# Case study: a minibinder for a pentapeptide repeat protein from *Deinococcus*

The target is a pentapeptide repeat-containing protein from *Deinococcus*; the sequence used may be one domain of it. Proteins of this family are built from tandem five-residue repeats that wind into a four-sided, right-handed beta helix. The binder is a minibinder of 83 residues. Both chains are numbered sequentially.

Target sequence: MSGARLEDAALERVQFTDCRLLGLQAAHARLRHVALTRVPAPLSVWVKADAVHLRLDDCDLTEAVFMDADLPGLILRACRLPRTDLRGARLAGADLRSSDLRGLRVTPRELEGVTVDATQLPDLAHLLGVRVGESLPDPDALP

Starting binder sequence: DKFIFESTEPGMSKKDAKKEAKKAFRKVFGDVMDDILDSIFESFPDDDNLEIKRLKSGDDLLKLEIRSINDGSPGEIIMFNDD

Co-folded model of the target and the binder:
């Protein structure tokens, strides 16, 4: 399943809605004000992409690779990110709230300054070597 | 609010619809979008009839909307050139 080729391409002010972009090859692409909404893009490659104000809404990024990408202000809303690889990406000011972060491949370094919501923190706890347990009963509630 | 609405023939074959889409996007992007358009059209069955609408809003917006006539499944590209 080879994908569309966007290597080294430049796109500005482009919006894709309901497009299937499986295996998209976007290495070294330069993107400005690009938005994807309801776009399946599993196995897509964004290695060393340079994207300012990239927004993805309700996208499937299963096994997508963003190694060494420069993604200031990235917004991922309601996205699925299993085994999505963000290691080495620059995510200054990124906002990942409402996305499913289970299985995301990232280190604490990439997450510095990134916005998540509280419900997402258990999925990231392993990056700190922390285990998430069930809440304990109220200690004041005695039988 | 100035919309120039250009409609191709309803019920185009997948091959003809892809050709028209590439023609429209080549005016703006050259052939950069060709492979992406190929990928988008592959998501439709080969025997579908497709409806294509080309929407222009002045010189700064190119929108291409693609629909399956057989079942109305959405598939669209919305393109903007300016703010």
């Amino acid at each position: 399943m080879s994908g569309a080729r966007l290597e080294d391409a430049a796109l500005e002010r482009v919006q894709f809605t309901d497009c299937r972009l499986l295996g998209l090859q976007a290495a070294h692409a330069r993107l400005r004000h690009v938005a994807l909404t309801r776009v399946p893009a599993p196995l897509s490659v964004w290695v060393k992409a340079d994207a300012v104000h990239l927004r993805l809404d309700d996208c499937d990024l299963t096994e997508a690779v963003f190694m060494d990408a420069d993604l200031p202000g990235l917004i991922l809303r309601a996205c699925r990110l299993p085994r999505t690889d963000l290691r080495g990406a620059r995510l200054a000011g990124a906002d990942l709230r409402s996305s499913d972060l289970r299985g995301l491949r990232v280190t604490p370094r990439e997450l510095e300054g990134v916005t998540v919501d509280a419900t997402q923190l258990p999925d990231l706890a392993h990056l700190l070597g922390v285990r998430v347990g069930e809440s304990l009963p109220d200690p004041d509630a005695l039988p | 609010d100035k919309f120039i609405f250009e409609s191709t023939e309803p019920g185009m074959s997948k091959k003809d619809a892809k050709k028209e889409a590439k023609k429209a996007f080549r005016k703006v992007f050259g052939d950069v979008m060709d492979d992406i358009l190929d990928s988008i059209f592959e998501s439709f069955p080969d025997d579908d009839n497709l409806e294509i609408k080309r929407l222009k809003s002045g010189d700064d917006l190119l929108k291409l909307e693609i629909r399956s006539i057989n079942d109305g499944s959405p598939g669209e590209i919305i393109m903007f050139n300016d703010d």

The site lies near the target's N-terminal end. Its strands carry A10, L11, E12, V14, Q15, F16 and T17, and the loops around them carry G3, A4, R5, L6, A9, R13, D18, C19, R20, L21 and H33. The surface is mixed. L6, L11, V14 and F16 are greasy, R5, R13 and R20 are positively charged, and E12 and D18 are negatively charged. The backbone can also offer hydrogen bonds.

No protein described here was made or assayed: the structures and the effects on binding are all computed. In each trial, one or more edits were made to the best design so far, called the parent sequence, and the result was compared with it.

## Trial 1: F80->L and D82->K

Both edits fell in the loop near the binder's C-terminus. F80->L exchanged an aromatic ring for a smaller greasy side chain, and D82->K turned a negative charge positive. Together they were predicted to diminish binding, so the parent sequence stayed as it was. Neither the parent nor the edited binder had a reliably predicted placement on the target, so there were no contacts from which to explain the drop.

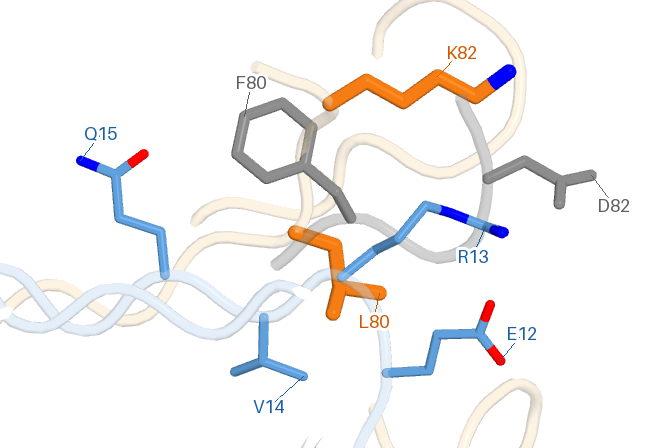
Close-up of the binder edits F80->L and D82->K, with old side chains in gray, new ones in orange and target residues E12, R13, V14 and Q15 in blue. In every panel, a dashed line is a polar contact in that particular model; the text counts only contacts that most of the models share.

## Trial 2: D35->S and G75->S

D35 sat on the binder's second helix and G75 on its fourth strand. Changing both to serine was predicted to boost binding, and both edits were carried forward. The parent had no dependable placement; now S35 lay against target R5, and its side chain hydrogen-bonded to the R5 backbone. S75 made only a slight contact with target D18. A short, polar side chain plausibly suits the exposed backbone at R5, though the trial does not separate the two serines.

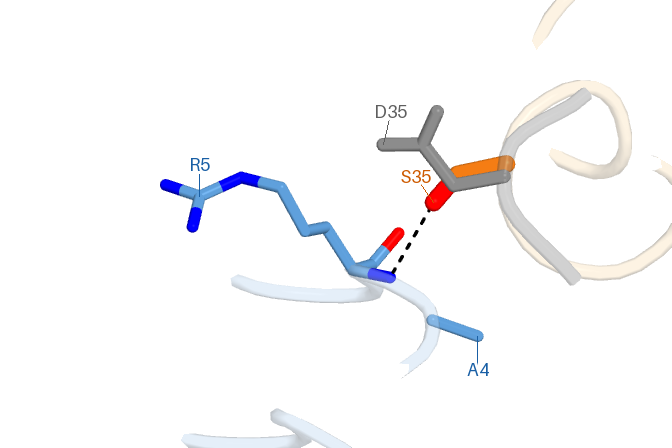
Close-up of the binder edit D35->S, with target residues A4 and R5.

## Trial 3: S75->D and I77->F

Both edits were on the fourth strand, one adding a negative charge and the other an aromatic ring. The pair was predicted to diminish binding, and the parent sequence was kept. In the parent, S75 lightly met target D18, and I77 lightly met F16 and C19. After the edits, the model no longer placed the binder with confidence. An aspartate at 75 would bring a second negative charge close to D18, which may have counted against it, but the effect of the larger ring at 77 was not isolated.

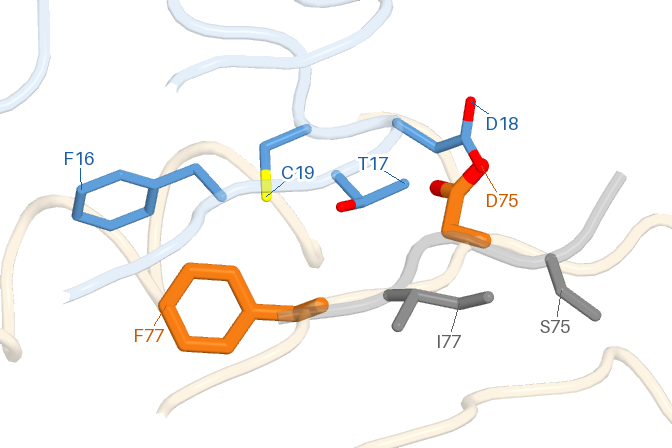
Close-up of the binder edits I77->F and S75->D, with target residues F16, T17, D18 and C19.

## Trial 4: M79->I

This single edit, near the end of the fourth strand, replaced a long, flexible side chain with a shorter, branched one. Predicted binding was essentially unchanged, and the edit was not carried forward. M79 had grazed target V14 and Q15, whereas I79 grazed R13. One marginal contact was traded for another, which is in keeping with the flat result.

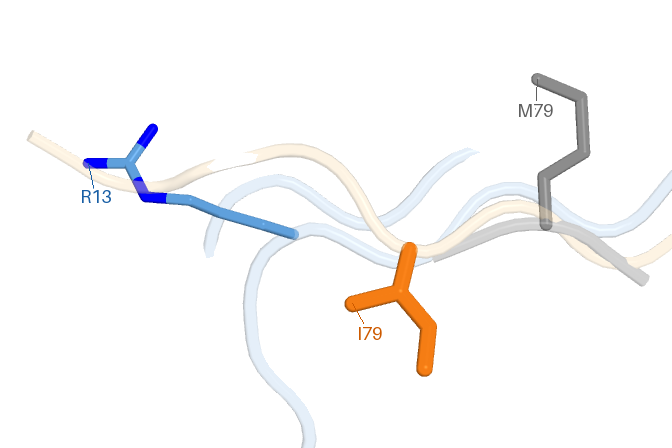
Close-up of the binder edit M79->I, with the old binder laid onto the new pose and target residue R13 shown.

## Trial 5: P74->T and I78->T

Two more fourth-strand positions became threonine. The pair was predicted to boost binding by a large margin, and both edits joined the parent sequence. P74 had made no lasting contact with the target, while T74 lightly met D18. I78 had only brushed Q15; at T78, the binder's backbone hydrogen-bonded with the backbone of Q15. Threonine's polar group may sit more comfortably beside polar Q15 than isoleucine did, but the gain belongs to the pair and cannot be divided between them.

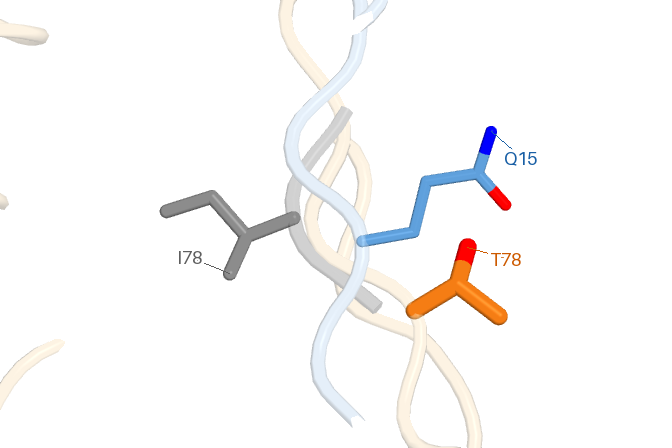
Close-up of the binder edit I78->T, with the old binder laid onto the new pose and target residue Q15 shown.

## Trial 6: S43->A and F80->I

S43->A removed a hydroxyl from the second helix, and F80->I replaced the loop's aromatic ring with a branched aliphatic side chain. Together they were predicted to diminish binding, and neither was kept. A43 still rested against target R20, as S43 had. F80 had covered R13, V14 and Q15, and its backbone had bonded both to the R13 backbone and to the R13 side chain. I80 retained only the backbone-to-backbone bond. The smaller side chain probably covered less of the target, although the alanine may also have contributed.

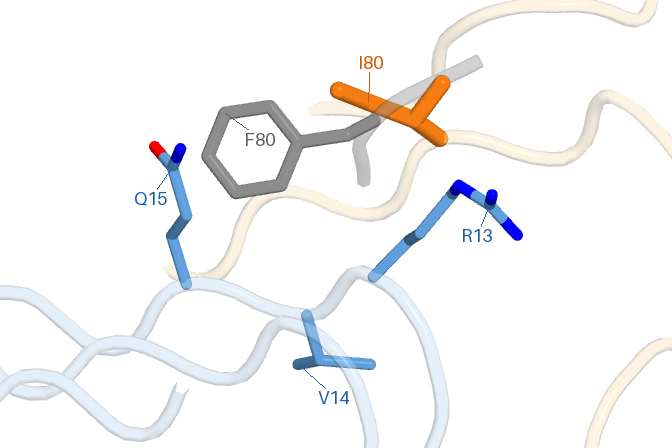
Close-up of the binder edit F80->I, with target residues R13, V14 and Q15.

## Trial 7: I36->L and E76->L

One edit changed the branching of a greasy side chain on the second helix; the other replaced a charged residue on the fourth strand with a greasy one. The combination was predicted to diminish binding severely, and the parent sequence stood. I36 had nestled against target A4, L6 and F16, and the backbone of E76 had paired with that of T17. With both leucines in place, no trustworthy placement remained. Leucine's different branching may fit the pocket around 36 poorly, but the trial cannot say which edit did the harm.

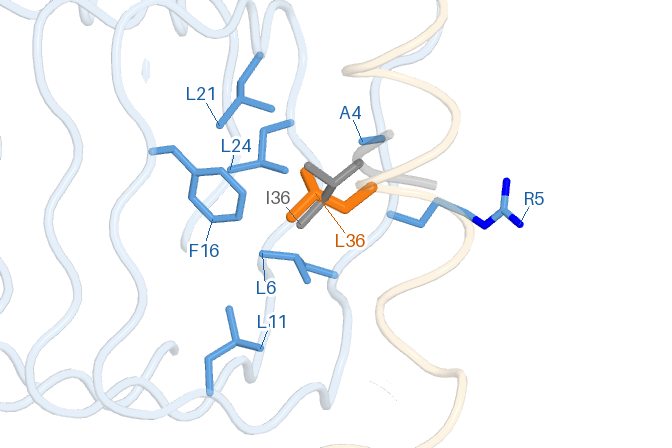
Close-up of the binder edit I36->L, with target residues A4, R5, L6, L11, F16, L21 and L24.

## Trial 8: M33->L

This edit, alone on the second helix, exchanged flexible methionine for more compact leucine. It was predicted to boost binding and was carried forward. M33 had lain against target F16; L33 kept that contact and added one with L11. Because nothing else was changed, the gain can be assigned to this position. A likely reason is that leucine fills the greasy space between L11 and F16 more fully.

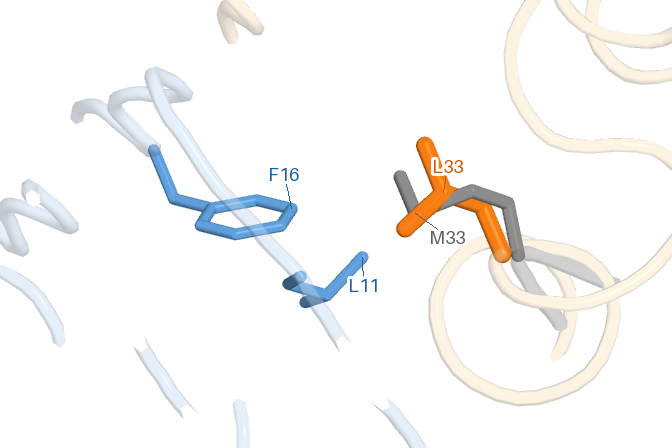
Close-up of the binder edit M33->L, with target residues L11 and F16.

## Trial 9: L33->M, M79->F and F80->L

The first edit restored methionine on the second helix, the second put an aromatic ring on the fourth strand, and the third removed one from the loop. The trio was predicted to diminish binding greatly, and the parent sequence was retained. M33 lost L11 and kept only a faint contact with F16. F79 still lay against V14, as M79 had. L80 preserved the backbone pairing with R13 but covered R13 alone, giving up V14 and Q15. The shrinking greasy contact may explain part of the drop, but the three effects were not separated.

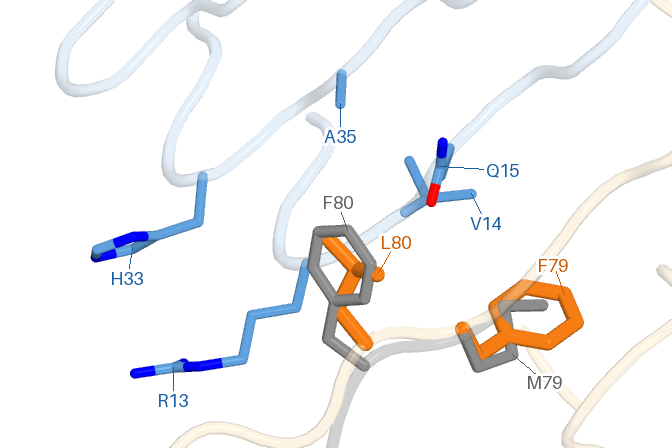
Close-up of the binder edits F80->L and M79->F, with target residues R13, V14, Q15, H33 and A35.

## Trial 10: S43->D and D60->K

S43->D placed a negative charge on the second helix, and D60->K reversed a charge on the third strand. Together they were predicted to diminish binding, so neither was adopted. D43 stayed against target R20 and gained a salt bridge with it, while position 60 had no lasting target contact before or after. Elsewhere, M79 lost its contact with V14, and D82 lost its contact with R13. Those losses may have outweighed the new salt bridge, though the contacts do not show what caused them.

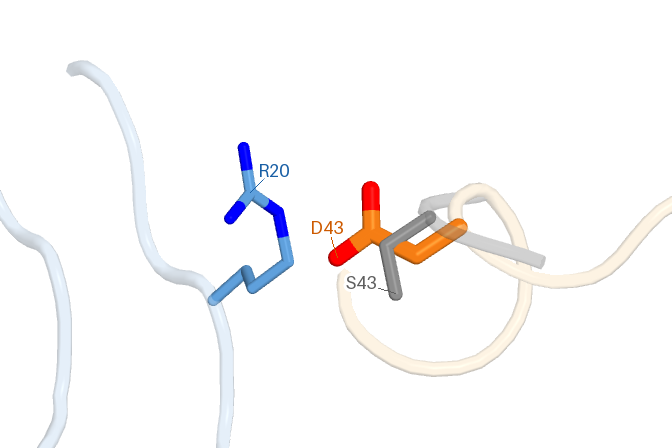
Close-up of the binder edit S43->D, with target residue R20.

## Trial 11: I36->V

This edit trimmed one carbon from a greasy side chain on the second helix. Predicted binding held level, and the parent sequence kept its isoleucine. Both I36 and V36 lay against target A4, L6 and F16. The two side chains share the same branching near the backbone and differ little in size, which probably explains why they behaved alike.

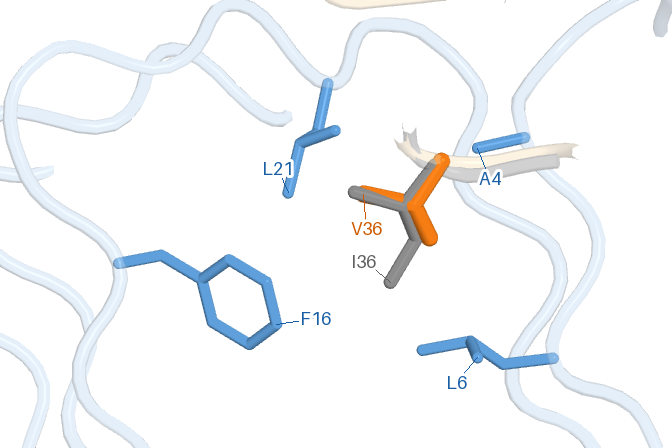
Close-up of the binder edit I36->V, with target residues A4, L6, F16 and L21.

## Trial 12: V32->E and D82->K

A greasy residue on the second helix became negatively charged, and a negative residue in the C-terminal loop became positive. The pair was predicted to diminish binding, and the parent sequence was unchanged. V32 had rested against target L11. E32 sat against A9 instead, and its side chain hydrogen-bonded to the A10 backbone. K82 kept only a trace of D82's contact with R13. I36 and I40 each gained contact with L21, while M79 lost V14 and F80 lost Q15. Giving up a greasy partner for L11 may have cost more than the new hydrogen bond returned.

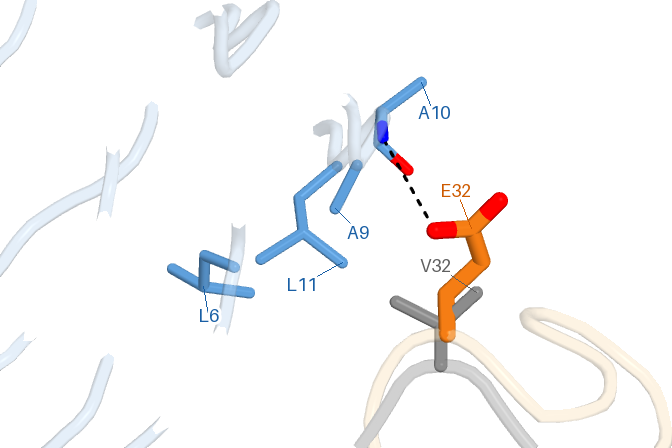
Close-up of the binder edit V32->E, with target residues L6, A9, A10 and L11.

## Trial 13: I36->V, R54->A and F80->L

These edits touched the second helix, the second strand and the C-terminal loop. Together they were predicted to boost binding, and all three were carried forward. V36 kept the contacts of I36 with target A4, L6 and F16. L80 kept those of F80 with R13, V14 and Q15, along with the backbone pairing to R13. Position 54 had no lasting contact in either version. The one addition was a hydrogen bond from the side chain of S39 to the A4 backbone. That bond may have helped, but the contacts do not reveal which edit brought it about.

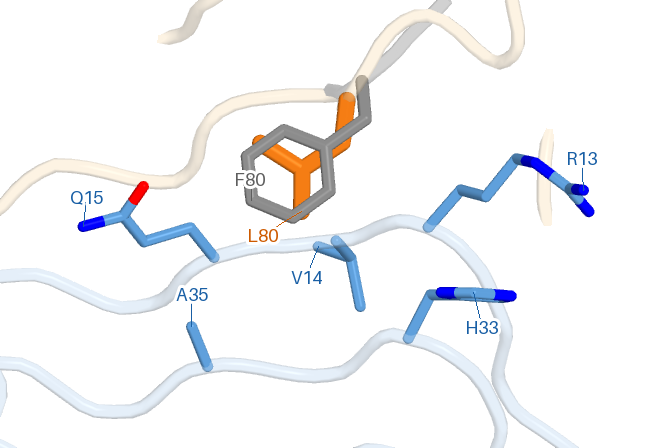
Close-up of the binder edit F80->L, with target residues R13, V14, Q15, H33 and A35.

## Trial 14: N49->K and D83->Q

Both edits were in loops: one added a positive charge, and the other removed a negative charge at the C-terminus. They were predicted to diminish binding, and the parent sequence remained in place. Neither position had a lasting contact with the target before or after, so the interface offers no explanation.

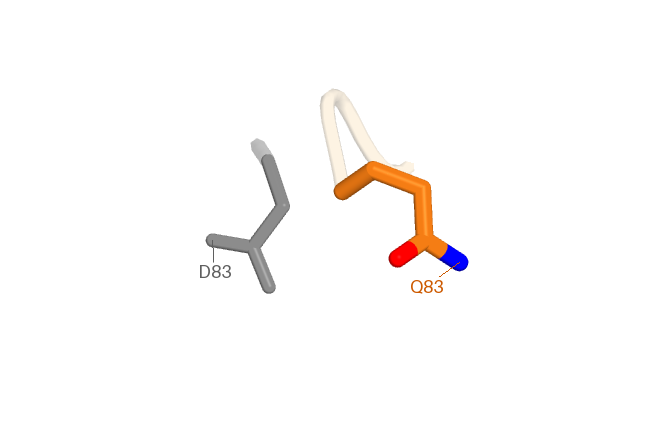
Close-up of the binder edit D83->Q, where no target residue is close enough to be drawn.

## Trial 15: D60->K and D82->K

Two negative charges, one on the third strand and one in the C-terminal loop, became positive. Predicted binding barely moved, and the parent sequence was not altered. Position 60 again made no lasting target contact. D82 had lain against target R13, and so did K82. Lysine's long carbon chain may have preserved that contact despite the like charges.

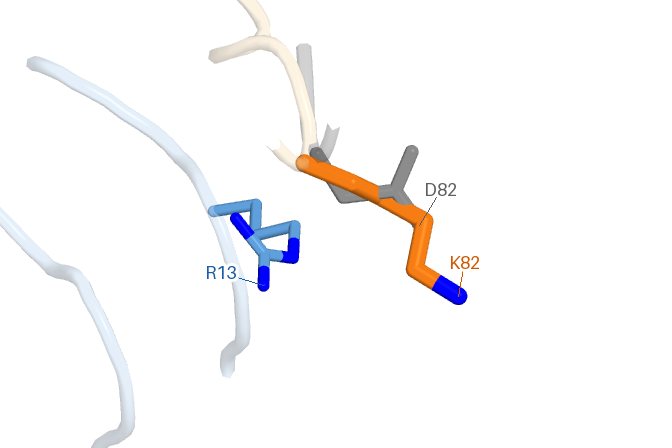
Close-up of the binder edit D82->K, with target residue R13.

## Trial 16: S35->Q, I77->L and L80->F

The edits lengthened a polar side chain on the second helix, changed the branching of a greasy one on the fourth strand and returned the aromatic ring to the loop. As a set they were predicted to diminish binding sharply, and none was kept. Q35 still bonded through its side chain to the R5 backbone and also reached L6. L77 held on to F16. F80 gained a bond from its backbone to the R13 side chain but lost V14. Farther away, F29 lost L11, and L33 lost both L11 and F16. Losing that greasy contact probably hurt, but its cause among the three edits is unresolved.

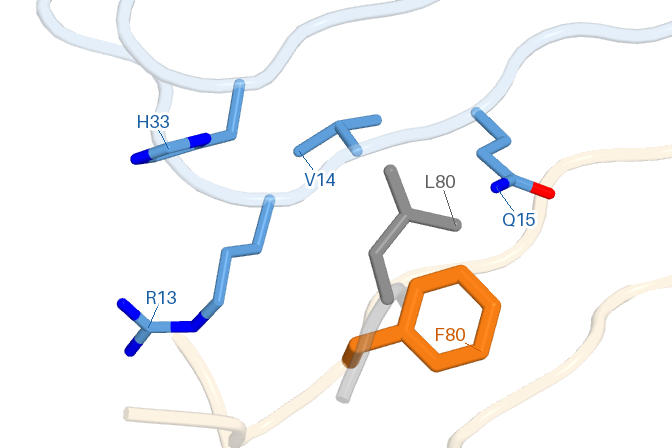
Close-up of the binder edit L80->F, with target residues R13, V14, Q15 and H33.

## Trial 17: V32->E and D82->K

The pair from trial 12 was tried again, now on a parent sequence with V36, A54 and L80. Once more it was predicted to diminish binding, and the parent sequence was kept. E32 gave up target L11 for A9 and a side-chain hydrogen bond to the A10 backbone. K82 had only a slight contact with R13. As before, a charged side chain may be a poor replacement for a greasy one near L11.

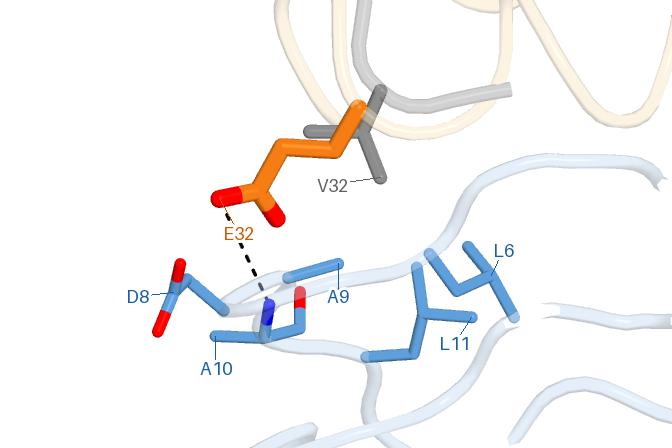
Close-up of the binder edit V32->E, with target residues L6, D8, A9, A10 and L11.

## Trial 18: V32->E

Here the second-helix edit stood alone. It was predicted to diminish binding and was not carried forward. E32 again moved from target L11 to A9, this time without the hydrogen bond to A10, and S39 lost its bond to the A4 backbone. With no companion edit, the drop can be assigned to position 32. The loss of a greasy contact with L11 is a reasonable explanation.

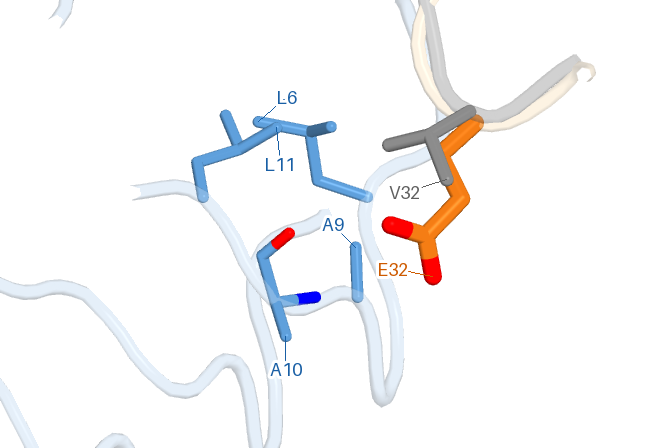
Close-up of the binder edit V32->E, with target residues L6, A9, A10 and L11.

## Trial 19: F25->L, V32->E and D82->K

This trial added a first-helix edit, aromatic to aliphatic, to the pair from trial 17. Predicted binding came out about level with the parent sequence, which was left unchanged. Position 25 had no lasting target contact before or after. E32 lay against A9 and bonded to the A10 backbone, while K82 kept the contact with R13 that D82 had made. That retained contact may have softened the cost of losing L11, but the contacts do not show how F25->L contributed.

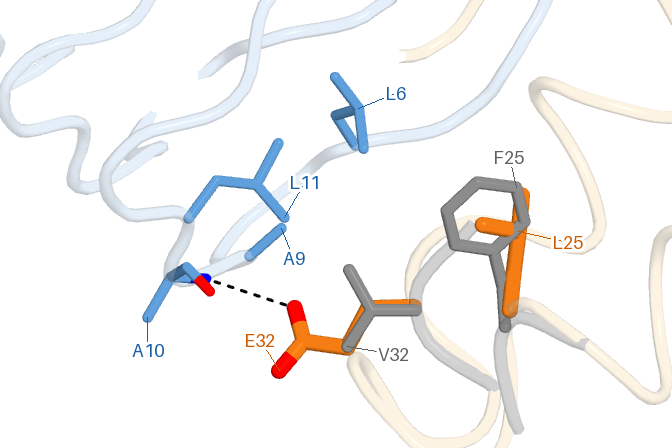
Close-up of the binder edits V32->E and F25->L, with target residues L6, A9, A10 and L11.

## The best design

The best design is the parent sequence established in trial 13. It differs from the start by D35->S, G75->S, P74->T, I78->T, M33->L, I36->V, R54->A and F80->L, and it is predicted to bind far better than the starting design.

Final binder sequence: DKFIFESTEPGMSKKDAKKEAKKAFRKVFGDVLDSVLDSIFESFPDDDNLEIKALKSGDDLLKLEIRSINDGSTSEITMLNDD

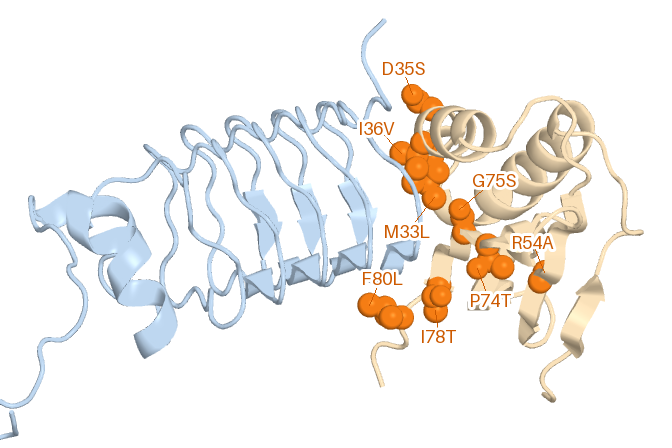
The whole final complex, with the target in pale blue, the binder in pale orange and the side chains that differ from the start shown as orange spheres.

## What this target wants from a binder

The predictions favor a binder that meets this site in two ways: a helix that supplies greasy side chains, and a strand that pairs with the target's backbone.

On the helix, position 33 has the clearest lesson. Leucine, set against target L11 and F16, was favored over methionine when tested alone. Position 32 favors valine near L11; glutamate alone was predicted to weaken binding, although one combination containing it came out level. Position 36 accepts isoleucine or valine against A4, L6 and F16. Leucine there appeared only in a failed pair, so the warning against it is tentative.

The helix also needs small polar groups. Serine at 35 and 39 can bond to the target backbone at R5 and A4. Serine at 35 arrived in a favorable pair, while glutamine there belonged to a poor trio despite keeping the bond. At 43, neither alanine nor a charge-matched aspartate came with a gain, and both were tested only in pairs.

Along the strand and into the loop, the backbone at 76, 78 and 80 pairs with target T17, Q15 and R13. Threonine at 78 arrived with a large predicted gain, shared with threonine at 74. Serine at 75 suits the neighborhood of D18, where an added negative charge is a doubtful choice. At 80, leucine can cover R13, V14 and Q15, but leucine and phenylalanine each appeared in both stronger and weaker designs, so the surrounding sequence seems to matter. At 82, lysine in place of aspartate was tolerated in some combinations and not in others.

Two cautions follow. A new salt bridge or hydrogen bond is not predicted to help if greasy contact is lost elsewhere, and edits far from the target can still lower predicted binding for reasons its contacts do not show.